Side-chain swaps in a minibinder against Mytilus transmembrane protein 254

Target, transmembrane protein 254 from Mytilus: MIIKCQTIQKQKMSDNYFRFPKPVWVCTIGFGLYLLSASTFSPKSIPSFLGPVGRFGAYLGETYPNGIFRLFVATVLIHAAESVYTVYLARERKLSTSATIKWTIQTFIFGFSSFLKLKAYRPKTD

Starting binder: QSLREIYRRRANGEAAFLAPGMGPPLANFFANLYLFLANLAEEEYEEMAAEQEEEQEEEQEEHN

Folding the sequences together gives this model.
């Protein structure tokens, strides 16, 4: 009886599924977050080798500082909401606590690209 | 209510939140950019989900 209960508890906690977002999304969102942050807090620091995209980010930060700050806030709030929903989704999929933490942190950083990857996961269960 | 409706309502709220700081054209641009990227990612990952379900169905048929 006790061994059966311990085995069931171990099996219930065993799904450690975790995957990074596709590289294209990591790069796209990572670059976007960099530009947004630099435009918000340090627009003049944006390197010239980034070309027209970097110049646009600097322009927005210098011309519309309040607007770009609002965009930064909106982005953080959206990522936070997606992270909260990711906790519920990971528990629905019966992922381990460790995997749940990893998905939540990743979703806070990468937003929908991380959240939607977990949503697409189909666990191998009966 | 589909995820596309949820994303559209979110985009409308984002545009309204951004407009006082950068004007309606720029606010709409960023709201629509976020909407477009979310829909693109969803389509890509839904394709992966369908492929994964097909593989699971094949494995179940082999074991049954």
């Amino acid at each position: 009886m006790i061994i059966k209960c311990q085995t069931i508890q171990k099996q219930k906690m065993s799904d450690n599924y975790f995957r990074f977002p596709k590289p294209v999304w990591v790069c796209t969102i990572g670059f976007g977050l960099y530009l947004l942050s630099a435009s918000t807090f340090s627009p003049k620091s944006i390197p010239s080798f980034l070309g027209p995209v970097g110049r646009f980010g600097a322009y927005l930060g210098e011309t519309y500082p309040n607007g770009i700050f609002r965009l930064f806030v909106a982005t953080v709030l959206i990522h936070a909401a997606e992270s909260v929903y990711t906790v519920y989704l990971a528990r629905e999929r019966k992922l381990s606590t460790s995997a749940t933490i990893k998905w939540t942190i990743q979703t806070f950083i990468f937003g929908f690209s991380s959240f939607l990857k977990l949503k697409a996961y189909r666990p191998k269960t009966d | 209510q589909s995820l596309r409706e949820i994303y559209r309502r979110r985009a409308n709220g984002e545009a309204a939140f951004l407009a006082p700081g950068m004007g309606p054209p720029l606010a709409n641009f960023f709201a629509n950019l976020y909407l477009f990227l979310a829909n693109l990612a969803e389509e890509e990952y839904e394709e992966m989900a369908a492929e994964q379900e097909e593989e699971q169905e094949e494995e179940q048929e082999e074991h049954n």

All structures and binding changes here are predicted by computation, not measured.

1. With the starting binder as the template, what do the swaps E42V and M48E do? The mutant ranks far lower. In the binder's second helix, E42 rests against target L116, and M48 grazes target K22 and K117. The mutant has no reliable modelled placement, so its new contacts are unknown.

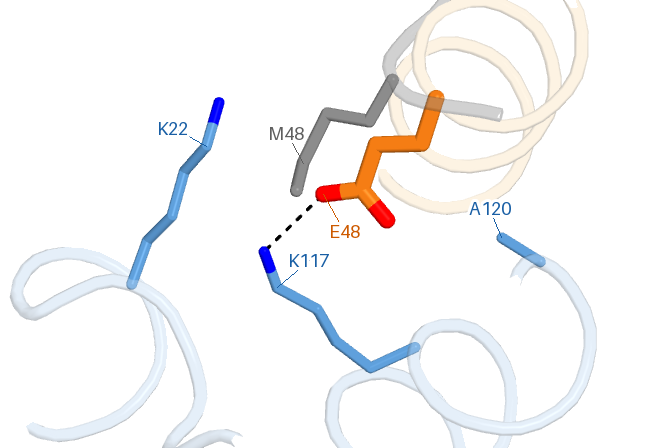
M48E near target K22, K117 and A120, with the old side chain gray, the new one orange and target residues blue. In every panel, a dashed line is a polar contact in that particular model; the discussion ignores those that don't recur across predictions.

2. What about M48E alone? Predicted binding is again far weaker, with no dependable pose. Glutamate might seem a good partner for the target's lysines, but the result suggests that this position needs a nonpolar side chain.

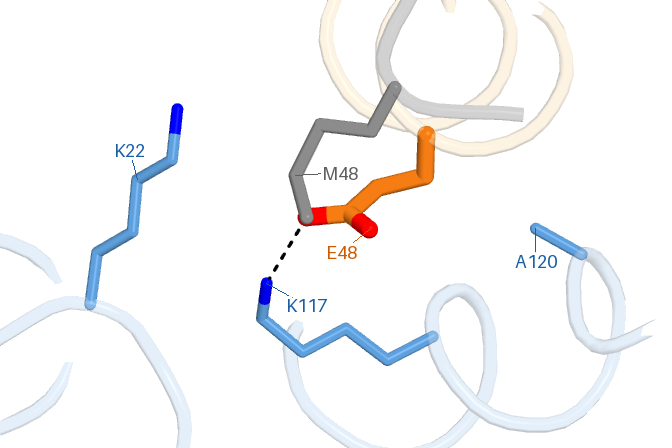
M48E beside target K22, K117 and A120.

3. And E42V alone? It also ranks far lower, leaving the template unchanged. Valine is shorter than the glutamate that meets target L116 and less suited to a helix, but without a trustworthy pose the cause stays open.

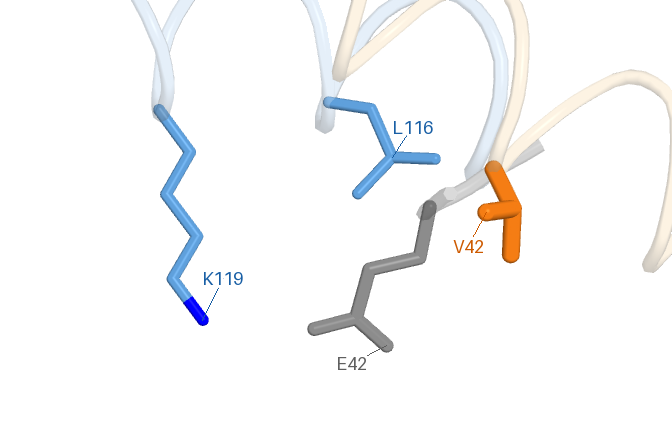
E42V with target L116 and K119.

4. How do E14Y, E53P and E59T fare together? Predicted affinity is higher, and this mutant becomes the template. In the first helix, E14 touches only target I78, whereas the larger tyrosine also reaches target L71 and A74 and hydrogen-bonds to T75. The other swaps remove salt bridges to target R122 and K124. The binder shifts: its L3 and Y7 gain target L116, Y7 also meets target F112, and its Y34 leaves target L71 and T75. Added nonpolar contact may outweigh the losses, though no single swap can be credited.

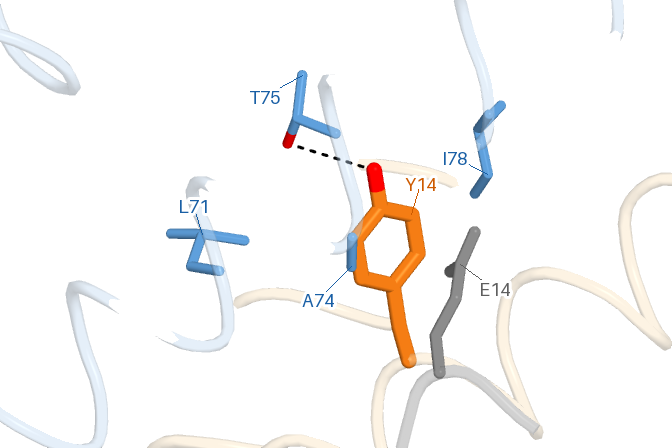
E14Y among target L71, A74, T75 and I78.

5. What follows from L37N, E44D and T59H? Predicted binding is far weaker. Binder L37 lies against target W25 and F112, while polar asparagine keeps only W25. The shorter D44 retains target K22 and W25 but loses the salt bridge to K117. Position 59 has no lasting contact either way, so the first two swaps are the likelier causes.

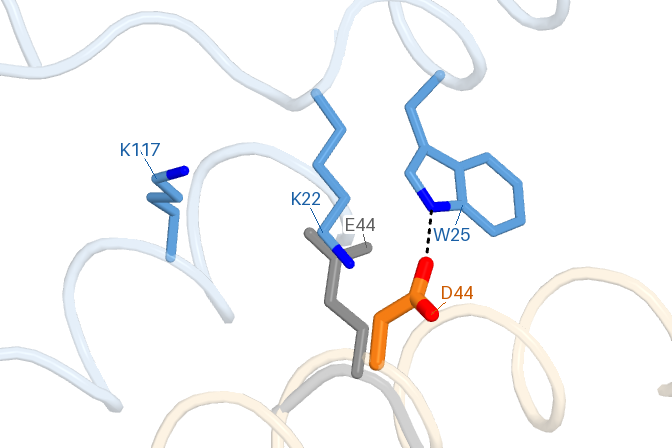
E44D with target K22, W25 and K117.

6. Does T59E, which restores the starting residue, change anything? The rank is about the same, and the template keeps T59. Neither side chain holds a contact from this spot in the third helix, and the earlier salt bridge to target K124 does not return.

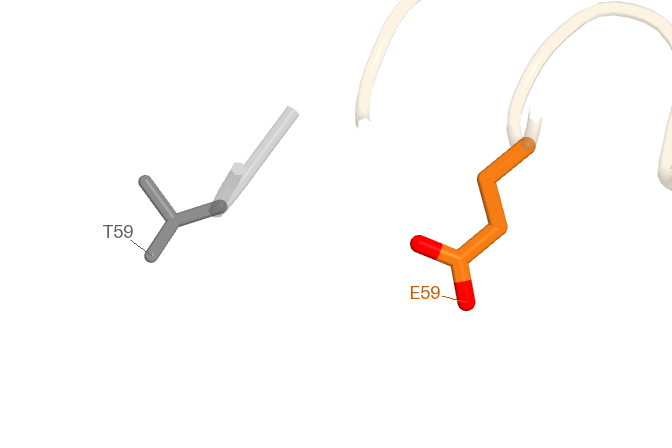
T59E, with the old binder overlaid on the new pose and no target residue close enough to draw.

7. Where do L40R, E44K and E61Q place the binder? It ranks far lower and cannot be positioned reliably. In the template, L40 leans on target W25, E44 pairs with target K22 and K117, and E61 has no regular partner. Two new positive charges near those lysines plausibly turn attraction into repulsion.

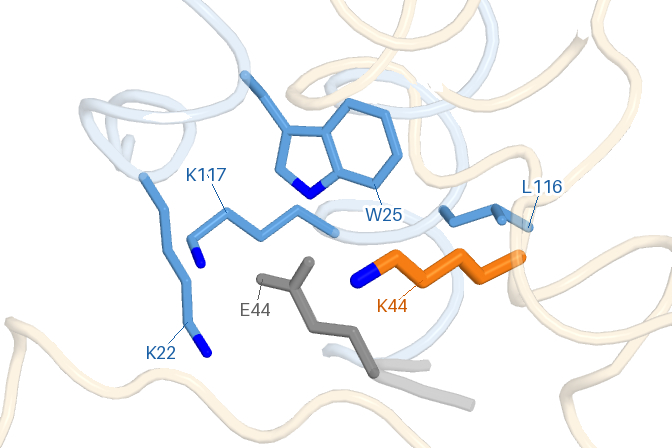
E44K overlaid on the template's pose, with target K22, W25, L116 and K117.

8. What is the effect of A41I, Y45H and H63N? Predicted affinity is far lower, and the pose is uncertain. Binder A41 fits against target W25 and F112, where isoleucine may be too bulky. Histidine may also cover target L116, K119 and A120 less well than Y45 does. Binder H63, in a loop, has no stable contact to lose.

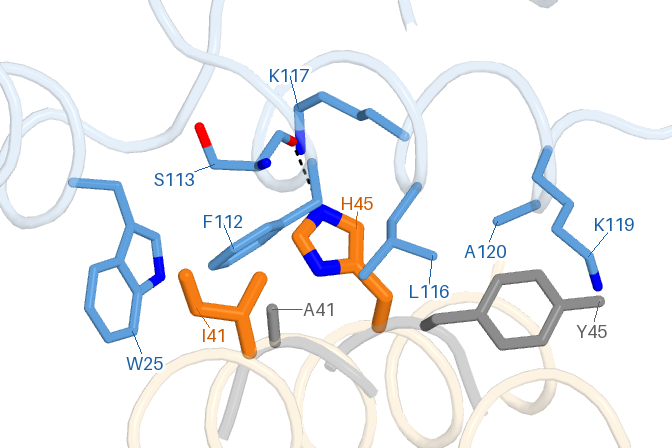
Y45H and A41I with target W25, F112, S113, L116, K117, K119 and A120.

9. How does a mutant with Y45K, E61N and E62V compare? It ranks far below the template. K45 still meets target L116 and A120 but loses K119, and binder L3 and Y7 come away from target L116. Positions 61 and 62 make no steady contact before or after, which points to the exchange of an aromatic ring for a positive charge near a target lysine.

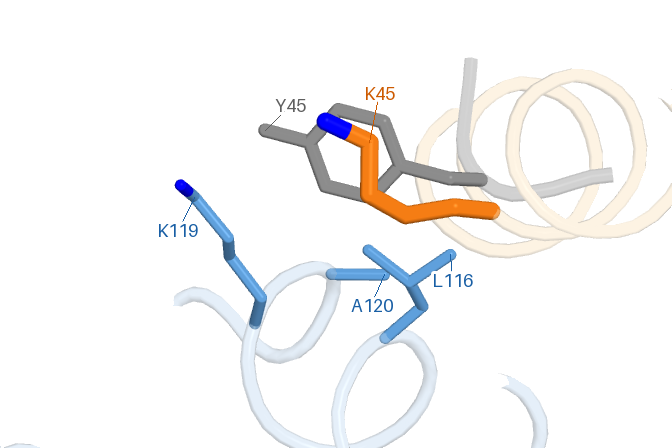
Y45K beside target L116, K119 and A120.

10. What happens with R10P and L37K? Predicted binding is weaker. Proline removes the salt bridge to target E82 and may distort the first helix. K37 keeps target F112 but loses W25, putting a charge beside an aromatic patch. Binder Y7 gains a hydrogen bond to target E82, perhaps a partial compensation, while binder L3 loses target L116 and K119.

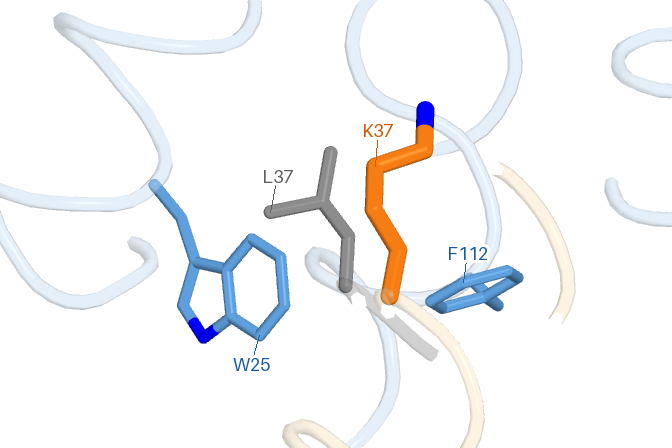
L37K with target W25 and F112.

11. What does Y45F do? Predicted affinity is essentially unchanged, and the template keeps tyrosine. Phenylalanine covers the same target residues, L116, K119 and A120, although the pose moves and binder E44 loses its salt bridge to target K22. The ring appears to matter more than the hydroxyl.

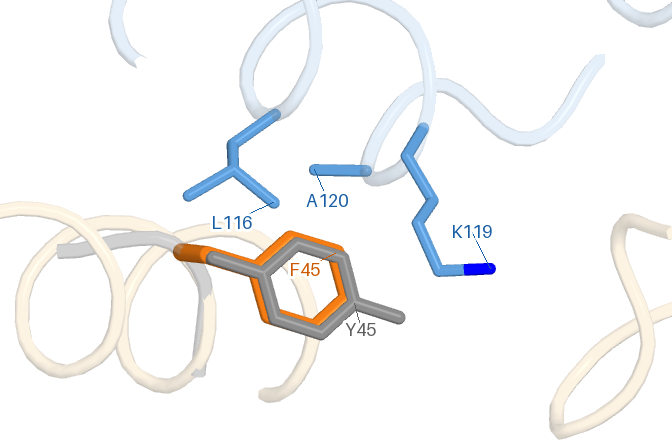
Y45F against target L116, K119 and A120.

12. How does the binder respond to A41P, E42R and E44D? Its predicted binding is far weaker, with no credible placement. Proline could disrupt the second helix where A41 meets target W25 and F112. Arginine reverses a charge near target L116, and aspartate shortens the reach toward target K22 and K117. Their effects cannot be separated.

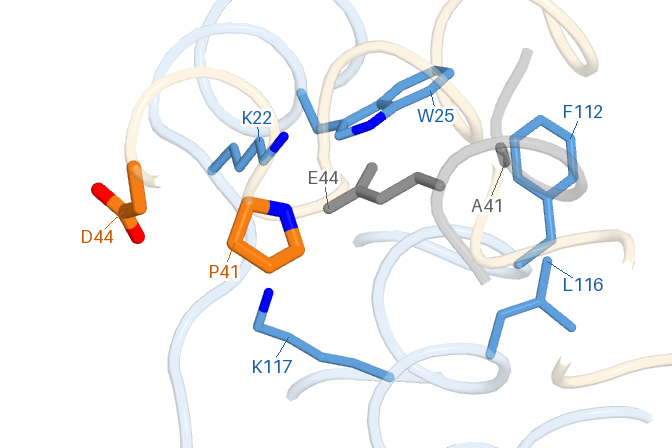
E44D and A41P overlaid on the template's pose, with target K22, W25, F112, L116 and K117.

13. What comes of Y14L? The mutant ranks higher and becomes the template. Leucine only brushes target L71 and A74, giving up tyrosine's contact with target I78 and hydrogen bond to T75. Binder Y7 also loses target L116. The contacts do not explain the gain, but that hydrogen bond appears dispensable.

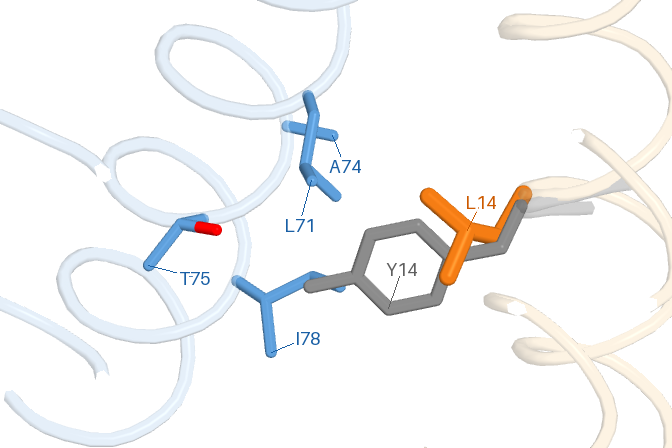
Y14L among target L71, A74, T75 and I78.

14. Where do L3Q, G21Y and L26W lead? Predicted affinity is far lower, and no pose is convincing. In the template, L3 lies against target L116 and K119, G21 forms a backbone hydrogen bond with target G67, and L26 nestles against target L60 and Y64. Large rings at 21 and 26 may crowd this close approach, while glutamine makes position 3 polar. Any of these could contribute.

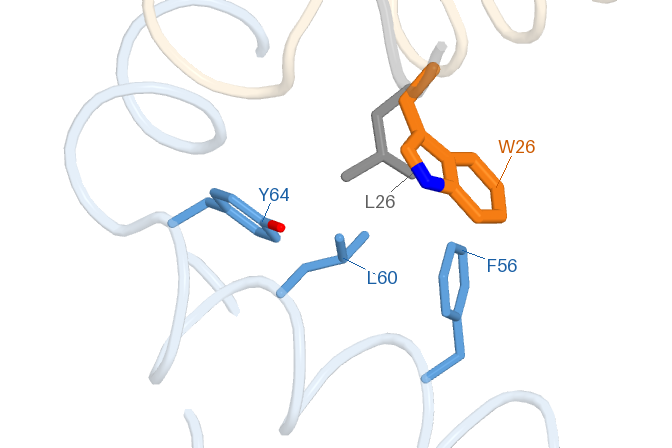
L26W overlaid on the template's pose, with target F56, L60 and Y64.

15. How does M48L fare? It ranks about level with the template, which keeps methionine. Both side chains touch target K117 and A120, while target L116 trades binder L3 and Y45 for E44. Set beside M48E, this suggests that nonpolar character matters more here than exact shape.

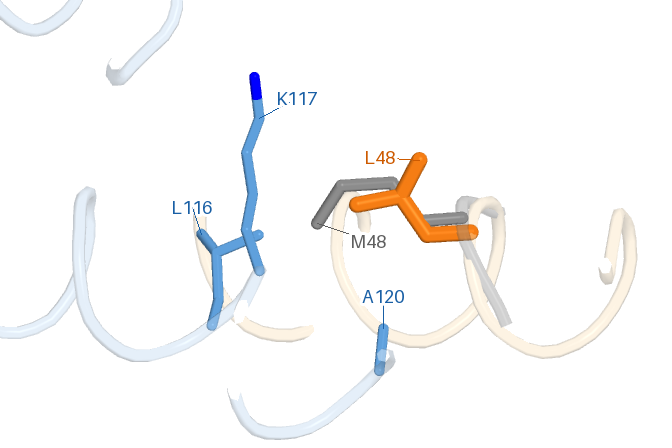
M48L with target L116, K117 and A120.

16. What do E42V and T59E do together? Predicted binding is stronger, and both swaps enter the template. V42, like the glutamate before it, only skims target L116, and position 59 still has no steady partner. Binder R10 gains target I78, while binder F30 loses target F56 and binder E44 loses its salt bridge to target K22. These changes offer no clear explanation. Alone on earlier templates, E42V ranks far lower and T59E about level, so a swap's effect seems to depend on the surrounding sequence.

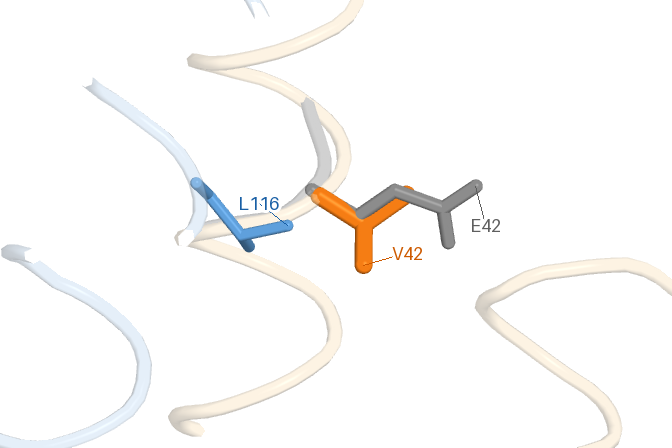
E42V beside target L116.

This last mutant is the best overall and ranks far higher than the start, from which it differs by E14L, E42V and E53P.

Final binder: QSLREIYRRRANGLAAFLAPGMGPPLANFFANLYLFLANLAVEEYEEMAAEQPEEQEEEQEEHN

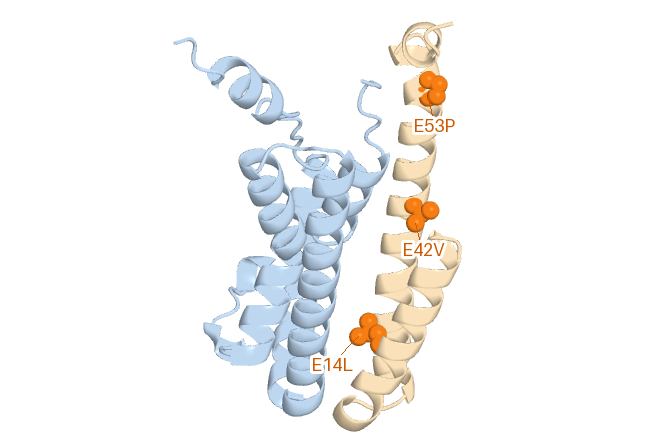
The final complex, with the target pale blue, the binder pale orange and side chains that differ from the start as orange spheres.

The predictions favor a largely nonpolar face on the binder's second helix. Leucines at 37 and 40 and a small alanine at 41 cover the target's W25 and F112 patch. An aromatic ring at 45 and methionine or leucine at 48 suit the target stretch from L116 to A120. Glutamate at 44 hydrogen-bonds to target W25 beside K22.

Elsewhere, the best design keeps R10 paired with target E82, L3 against target L116 and K119, and G21 close to target G67. Its F17, L18, M22, L26, F29 and F30 cover the target surface between F56 and A74, though none of these is tested alone. Leucine is favored over tyrosine at 14, valine at 42 is favored only in the final combination, and the third helix appears to contribute little.

The predictions disfavor charge at 45 or 48. Judging from combined swaps, they also disfavor polar residues at 37, positive charge at 40 and 44, a shorter acid at 44, extra bulk at 21, 26 or 41, and proline at 10 or 41.